# Antibody swaps against an ArsR family regulator

The target is a bacterial ArsR family transcriptional regulator.

Target sequence: MRDLVNVFKALADSMRLRILKMLEKKRMCVCELTAVLKIKQSSVSHHLKILKDAGLVNDVRDGLWIDYELAREKYNDYAPGLLKELNSWLKDDAKIVKDIKMAKKVDRKDICNS

Starting antibody Fv, numbered sequentially along each chain: VH: QVQLVQSGAEVKKPGSSVKVSCKASGGFSILSTISWVRQAPGQGLEWMGWIFPVFGVANYAQKFQGRVIITADESSNTAYMELNSLKSEDTAVYYCAKQEFLVSSSSISLFATGFAIWGQGTMVTVSS VL: DIVLTQTPLSLPVSLGDQASISCRSSQSLLHSNGNTYLHWYLQKPGQSPKLLIYKVSNRASGVPDRFSGSGSGTDFTLKISRVEAEDLGVYFCSQSDFLEWTTFGAGTKLELK

A model of the two together, with the target as the first chain:
Amino acid sequence: MRDLVNVFKALADSMRLRILKMLEKKRMCVCELTAVLKIKQSSVSHHLKILKDAGLVNDVRDGLWIDYELAREKYNDYAPGLLKELNSWLKDDAKIVKDIKMAKKVDRKDICNS
Amino acid sequence: QVQLVQSGAEVKKPGSSVKVSCKASGGFSILSTISWVRQAPGQGLEWMGWIFPVFGVANYAQKFQGRVIITADESSNTAYMELNSLKSEDTAVYYCAKQEFLVSSSSISLFATGFAIWGQGTMVTVSS
Amino acid sequence: DIVLTQTPLSLPVSLGDQASISCRSSQSLLHSNGNTYLHWYLQKPGQSPKLLIYKVSNRASGVPDRFSGSGSGTDFTLKISRVEAEDLGVYFCSQSDFLEWTTFGAGTKLELK
């Protein structure tokens, strides 16, 4: 299977890059990510599956919640090096700065039905 | 400034192999590939395959699968293309070309830029 | 496999003419991420190809603004607003399916009448 190509394809999408840049700062569930991205929750779940299958994120159980974070373990030989590169990407991009600001403000208790 | 410098011209007999080198003066980035493209005399361009030199992962065009081996030595900043079982129709100029992936802040995307940097080409002549 | 068909194969011009070169793909080049990886190269006699346009319409570094690219789906065009002597050579379109395949059109020779 072409794990390296899949990692690059996962990074070649604006919604997925926005998700990754937010997850650099904080664990987030699908509902919280949806509140910031303002697209269908099913689309956010689809993006997260692509990112997880590429080894870029992992899910973490927090009680009844499923949170997402950048992958900390080596799931393949390629994702770790690219996640390191991600840190330098888009630091001053206006939309990314806004996404991170919004991500810090969302609270699952206020927005999501749990 | 990045340049790709290739090894010199070669004359080969049918059935033999050739290995062409391609040295990248600026080294290799995790976000770049080296492709090999050939051009027979009077003909168009034919893509043979690529390598990610930092990852050591190569992929080949179906036509060349089983005959071409693309490798890289990151310590010497050099990529190689070896073509086996040479025939007269393999007479061509062989180019290495670099493609980079960039991150655009205007579109928030990782994208390929095409082959922005080309080596000078290596003429390989296969004579019976 | 994706086939790129260029027309015309030969384009005689006078210096100062406007030139237009077509590249048609056997299937849509629109990727699911919204990008189209259609590129244009110029190969002058005795030289390596040089990138002119990437992703349909973006000029590569150092390429004069008399070169422009357009198109979508299956039909793409390279235009030269005023041909100069340095523009003579063979133009190739190419496509990539994002790291999987690269194919080239057969080329269009831009030459003086």

Every structure and binding outcome here is computed rather than measured.

## VH V57->D and A112->P

Q: VH V57, in CDR-H2, rests against target L4 and Y78, while VH A112 has no lasting contact. How does this candidate compare with the start?

A: It is predicted to strengthen binding and becomes the incumbent, the design that receives the next swaps. VH D57 keeps both neighbors and hydrogen-bonds to target Y78, a plausible benefit. VH P112 stays off the target but could contribute by stiffening CDR-H3.

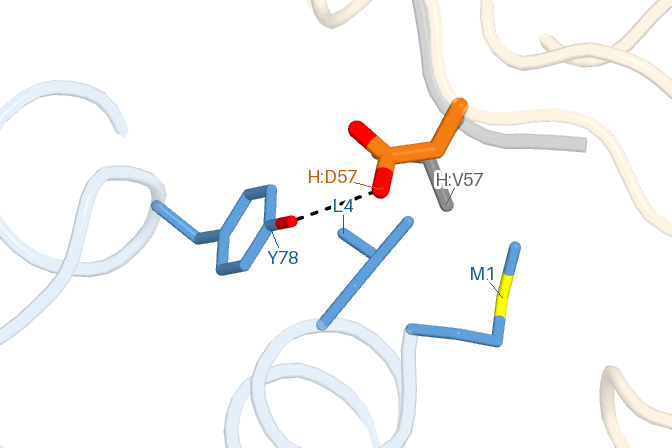
VH V57->D near target M1, L4 and Y78, with the old side chain gray, the new orange and the target blue. Throughout, dashed lines are the polar contacts of just the one model drawn; the text goes by what most predictions agree on, which may be fewer bonds.

## VH L31->G, F55->T, S107->D and S109->I

Q: VH L31 touches target F8 and W89, and VH F55 meets target L4, F8 and Y78. VH S107 grazes target S14, and VH S109 lies against target A12 and D13. What follows?

A: Predicted binding weakens sharply, so the swaps are discarded. No reliable pose emerges, perhaps because two large hydrophobic side chains are gone.

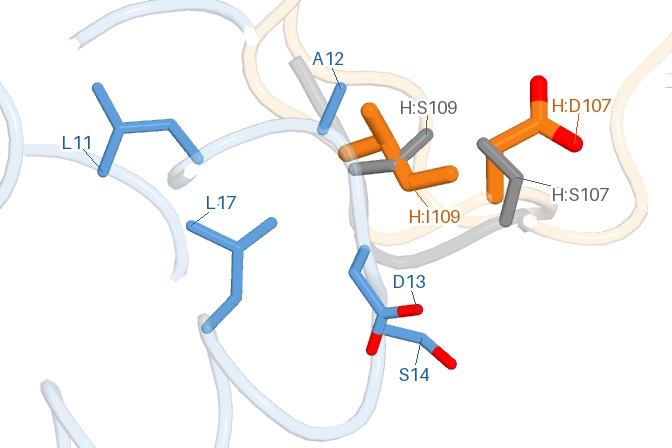
VH S109->I and S107->D near target A12, D13 and S14.

## VH S105->N, I108->Y, L110->Y and VL F98->Q

Q: VH S105 brushes target L90 and D93, and VH I108 meets target S14 and K95. VH L110 contacts target F8, L11 and W89, with a backbone hydrogen bond to L11. VL F98 covers target F8, K9 and A12. How does the candidate fare?

A: It is predicted to weaken binding greatly, and the incumbent stays. VH Y110 keeps only target L11, and VL Q98 trades its packing for a backbone hydrogen bond to target K9. Uncovering target F8 probably hurts.

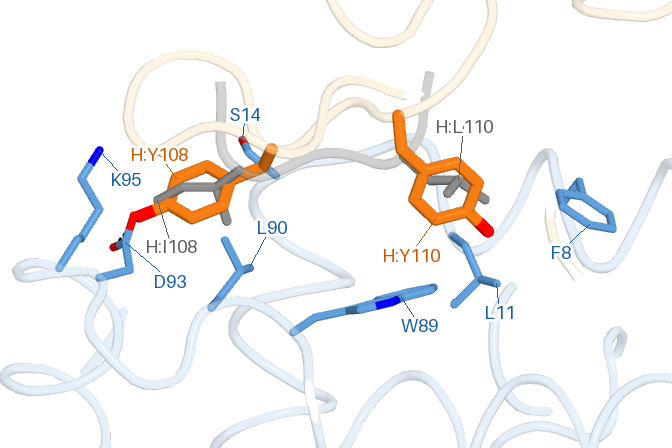
VH I108->Y and L110->Y near target F8, L11 and K95.

## VH D57->H and I108->A

Q: VH D57 touches target L4 and hydrogen-bonds to Y78, while VH I108 meets target S14 and K95. What do these swaps do?

A: They are predicted to weaken binding and are dropped. VH H57 loses target Y78, and the small VH A108 only skims its surroundings. Either loss could be responsible.

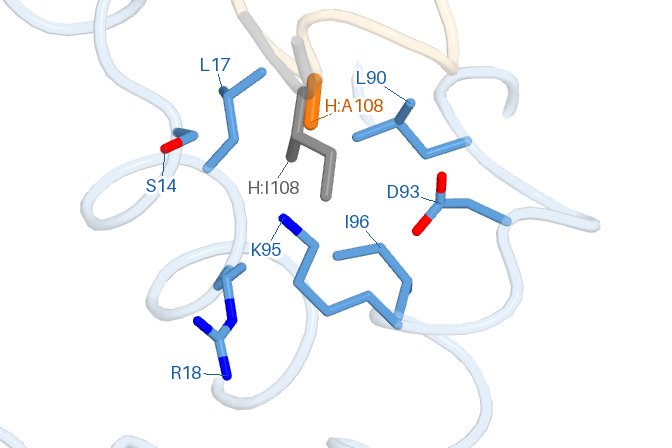
VH I108->A near target S14, L17 and K95.

## VH I30->K, W50->N, A58->W and VL F98->E

Q: VH I30 touches target G81 and E85, VH W50 meets target M1 and L4, and VH A58 grazes that methionine. VL F98 covers target F8, K9 and A12. What changes?

A: Modelled binding is much weaker, and the incumbent holds. VH K30 keeps its neighbors, but VH N50 loses steady contact and VL E98 retains only target K9. Polar groups probably replace the aromatic packing poorly.

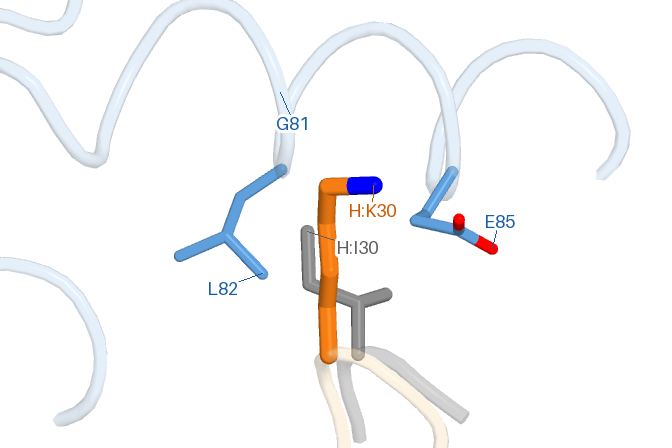
VH I30->K near target G81, L82 and E85.

## VH F52->R, F55->I, S105->V and I108->P

Q: VH F52 and F55 share target L4 and F8, the latter also reaching target Y78. VH S105 brushes target L90 and D93, and VH I108 meets target S14 and K95. What is expected?

A: A steep weakening of predicted binding rules the candidate out. Its pose is uncertain; arginine may suit the nonpolar patch badly, and proline may distort CDR-H3.

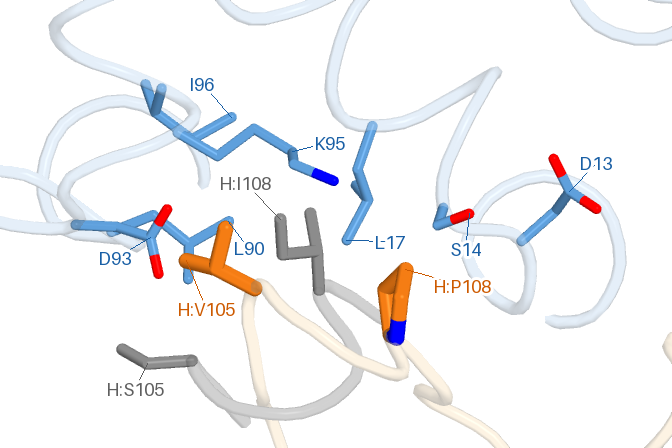
VH I108->P and S105->V laid onto the incumbent's pose, near target S14, D93 and K95.

## VH F55->Y and S109->G

Q: VH F55 sits against target L4, F8 and Y78, and VH S109 against target A12 and D13. What comes of adding one hydroxyl and removing another?

A: The pair is predicted to weaken binding and is set aside. VH Y55 keeps its packing and hydrogen-bonds to the target Y78 backbone. VH G109 makes only glancing contact, and VH I108 loses target K95, so glycine may loosen the loop.

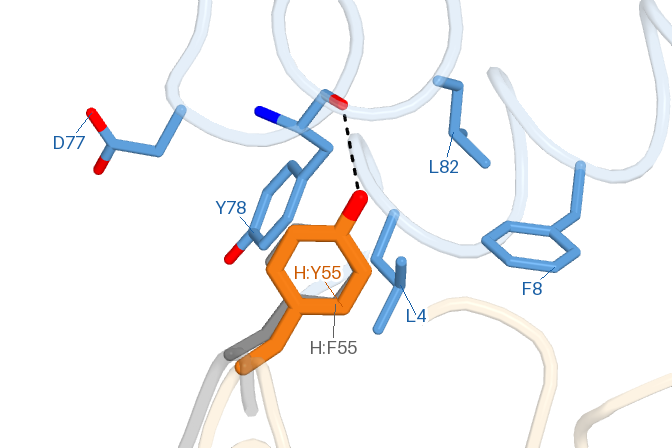
VH F55->Y near target L4, F8 and Y78.

## VH F55->Y, S104->D and VL N33->K, V56->I

Q: VH F55 contacts target L4, F8 and Y78, and VH S104 grazes target L90. VL N33 hydrogen-bonds to the target A12 backbone, while VL V56 has no steady partner. How does this combination do?

A: Predicted binding strengthens, and all four swaps enter the incumbent. VH Y55 again bonds to the target Y78 backbone; the other new residues make no lasting contact. This casts suspicion on the previous candidate's glycine, without proving that tyrosine supplies the gain.

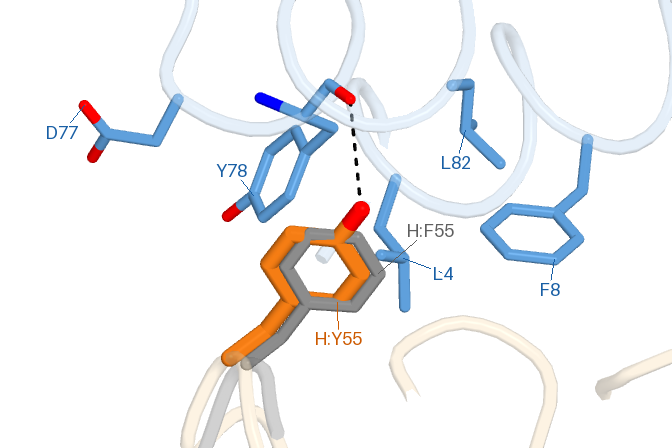
VH F55->Y beside target D77, Y78 and L82.

## VH Y55->V and I108->T

Q: VH Y55 packs with target L4, F8 and Y78 and bonds to the Y78 backbone. VH I108 touches target S14, L17 and K95. What do smaller side chains bring?

A: They are predicted to weaken binding markedly and are not kept. VH V55 retains only packing with target Y78, while VH T108 loses target L17 but hydrogen-bonds to K95. That bond apparently cannot offset the losses.

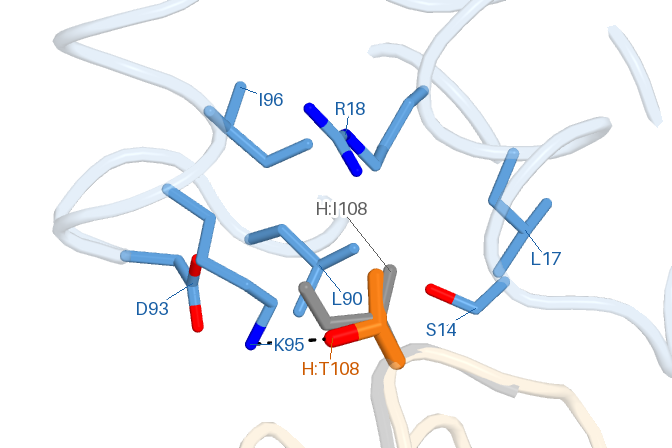
VH I108->T near target S14, L17 and K95.

## VH L31->F, F52->N, I108->P and L110->G

Q: VH L31, F52 and L110 all touch target F8, and VH I108 meets target S14, L17 and K95. How does the interface respond?

A: Computed binding becomes far weaker, leaving the incumbent in place. No dependable pose is found, possibly because asparagine and glycine strip the cover from target F8.

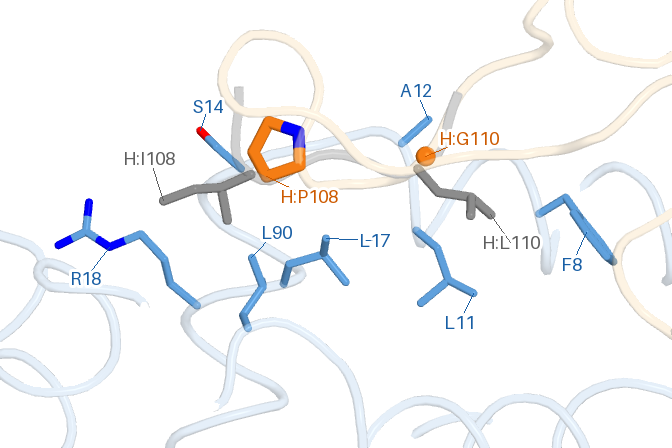
VH I108->P and L110->G laid onto the incumbent's pose, near target F8, L11 and L17.

## VH D57->Y, V103->G, L110->I and VL F98->Q

Q: VH D57 hydrogen-bonds to target Y78 and the M1 backbone, and VH V103 touches target W89 and L90. VH L110 and VL F98 both meet target F8. What results?

A: The candidate is predicted to weaken binding severely and is rejected. With the pose unresolved, no single swap can be blamed.

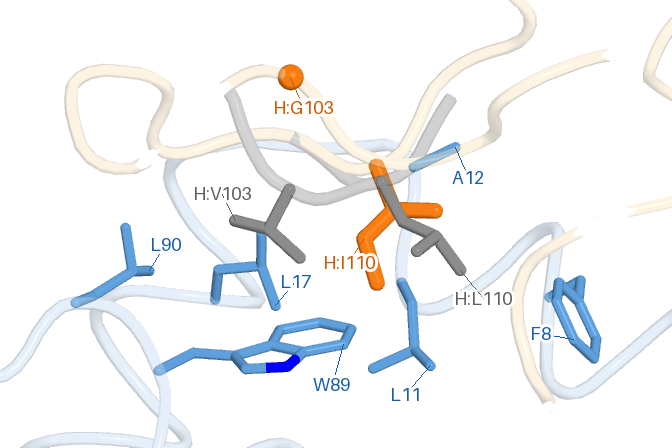
VH L110->I and V103->G near target F8, W89 and L90.

## VH F52->S and VL L99->I

Q: VH F52 contacts target L4 and F8, and VL L99 contacts target V5 and F8. What effect does this pair have?

A: Predicted binding weakens greatly, so neither swap stays. VH S52 merely brushes target L4, and VL I99 holds only target V5. Both let go of target F8, the likely cost.

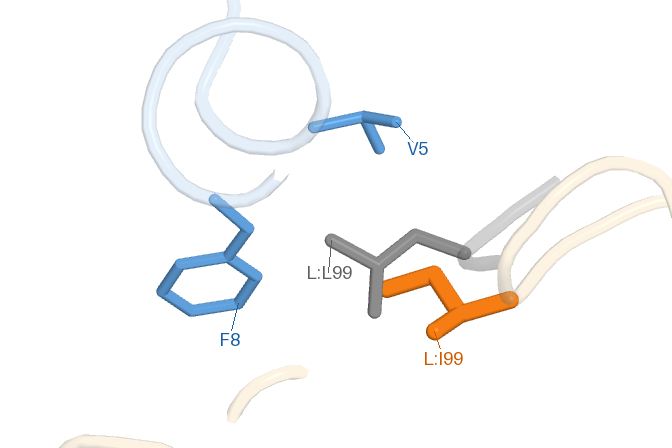
VL L99->I near target V5 and F8.

## VH L110->T and VL E100->D

Q: VH L110 nestles against target F8, L11 and W89, while VL E100 forms a salt bridge with target K9. What happens when both are shortened?

A: The incumbent survives, as modelled binding is far weaker. VH T110 hydrogen-bonds to the target L11 backbone and touches L17, but loses both aromatics. VL D100 loses the salt bridge, probably for lack of reach.

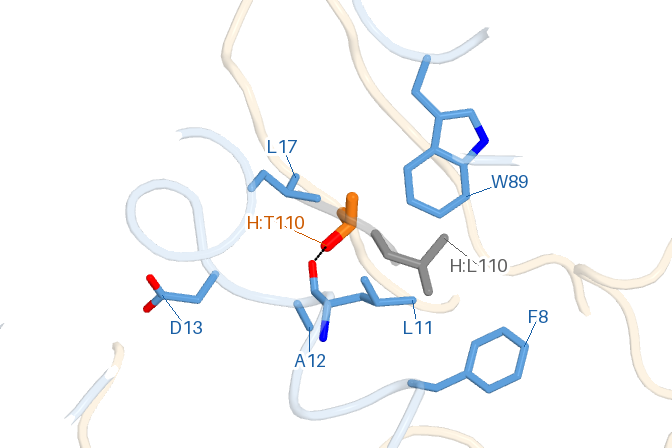
VH L110->T near target F8, L11 and W89.

## VH D57->L, N59->I, I108->Q and L110->F

Q: VH D57 bonds to target M1 and Y78, and VH N59 grazes target M1. VH I108 meets target S14, L17 and K95; VH L110 meets target F8, L11 and W89. What is the outcome?

A: These swaps are predicted to weaken binding considerably and are discarded. VH Q108 hydrogen-bonds to target D93, and VH L57 and F110 pack broadly. However, the hydrogen bonds at VH 57 and 110 disappear, which may outweigh the added packing.

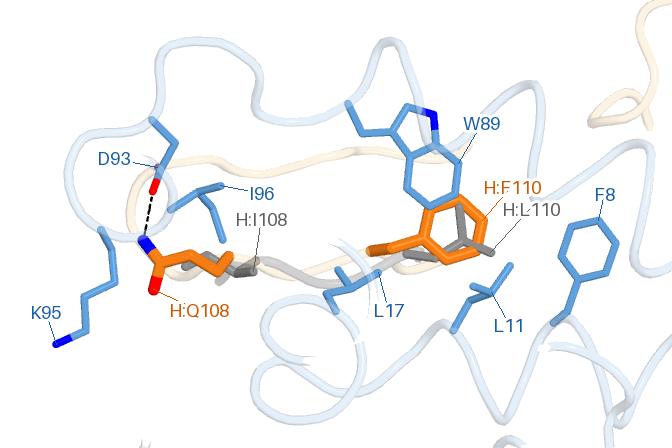
VH I108->Q and L110->F near target F8, W89 and D93.

## VH D57->V and L110->G

Q: VH D57 bonds to target M1 and Y78, while VH L110 contacts target F8, L11 and W89. How does this candidate compare?

A: Its predicted binding is much weaker, and the incumbent remains. VH V57 touches only target L4. VH G110 preserves the backbone hydrogen bond to target L11 but loses the packing, suggesting that this bond cannot compensate for the missing side-chain contacts.

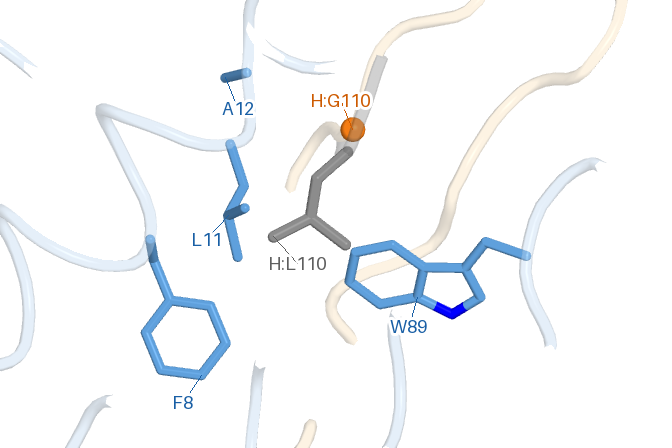
VH L110->G near target F8, L11 and W89.

## VH S32->Q and VL S96->D

Q: Neither VH S32 nor VL S96 touches the target steadily. What does swapping them do?

A: It is predicted to strengthen binding, giving a new incumbent. Neither replacement makes steady contact, but VH L31 gains target E85 and VL E100 adds a salt bridge to target R2. The effect may be indirect, through loop positioning.

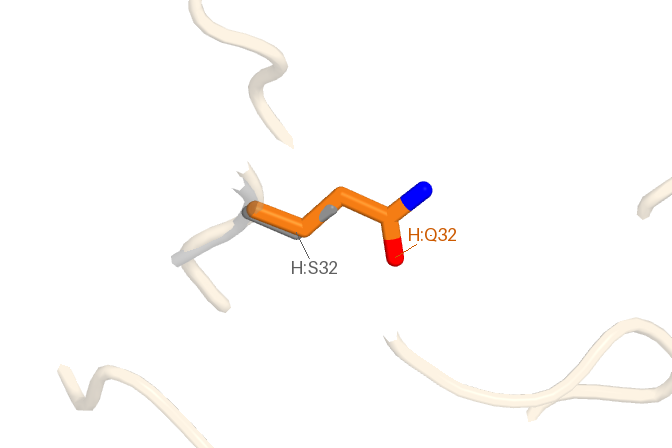
VH S32->Q, with no target residue close enough to draw.

## VH F52->M, Y55->V, D57->I and VL K33->I

Q: VH F52 touches target L4 and F8, VH Y55 and D57 both hydrogen-bond to target Y78, and VL K33 grazes target D13. Where does the candidate land?

A: Computed binding weakens, so the incumbent stands. VH M52 keeps its partners and VH I57 packs with target M1, L4 and Y78. The hydrogen bonds from VH 55 and 57 vanish, a likely penalty.

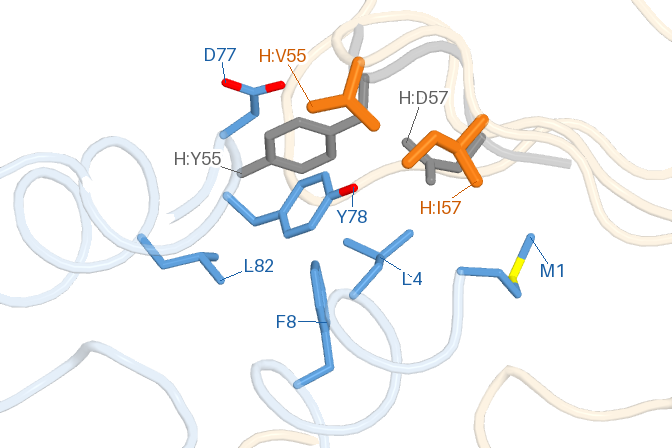
VH D57->I and Y55->V near target M1, L4 and Y78.

## The best design

The last incumbent carries VH S32->Q, F55->Y, V57->D, S104->D and A112->P, plus VL N33->K, V56->I and S96->D. Its modelled interface is confident, and it is predicted to bind far more strongly than the start.

Final sequence: VH: QVQLVQSGAEVKKPGSSVKVSCKASGGFSILQTISWVRQAPGQGLEWMGWIFPVYGDANYAQKFQGRVIITADESSNTAYMELNSLKSEDTAVYYCAKQEFLVDSSSISLFPTGFAIWGQGTMVTVSS VL: DIVLTQTPLSLPVSLGDQASISCRSSQSLLHSKGNTYLHWYLQKPGQSPKLLIYKISNRASGVPDRFSGSGSGTDFTLKISRVEAEDLGVYFCSQDDFLEWTTFGAGTKLELK

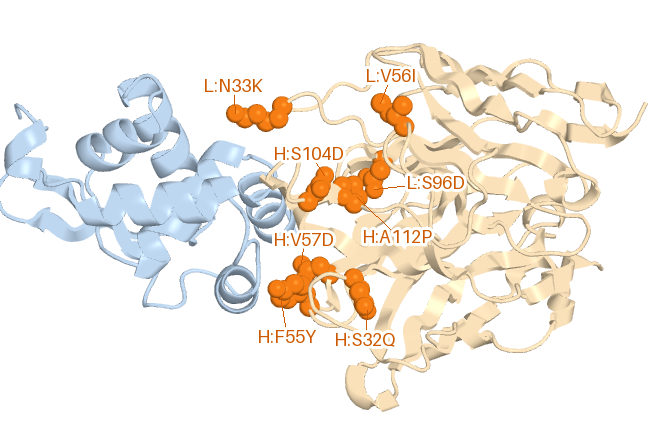
The final complex, target pale blue and binder pale orange, with changed side chains as orange spheres.

## What this target wants

The predictions favor hydrophobic cover around target L4, F8, L11 and W89: aromatics at VH 50, 52 and 101 and VL 98, and leucines at VH 31 and 110 and VL 99. Nearby, they favor valine at VH 103, isoleucine at VH 108 and serine at VH 109, which hydrogen-bonds to the target A12 backbone.

At the edges, they favor tyrosine at VH 55 and aspartate at VH 57 for hydrogen bonds to target Y78, and glutamate at VL 100 to reach target R2 and K9.

They disfavor shrinking the hydrophobic core, making it polar, or trading those hydrogen bonds for packing alone. Every candidate that replaces VH I108 or L110 loses, though swaps always come in groups, so each position's role remains an inference.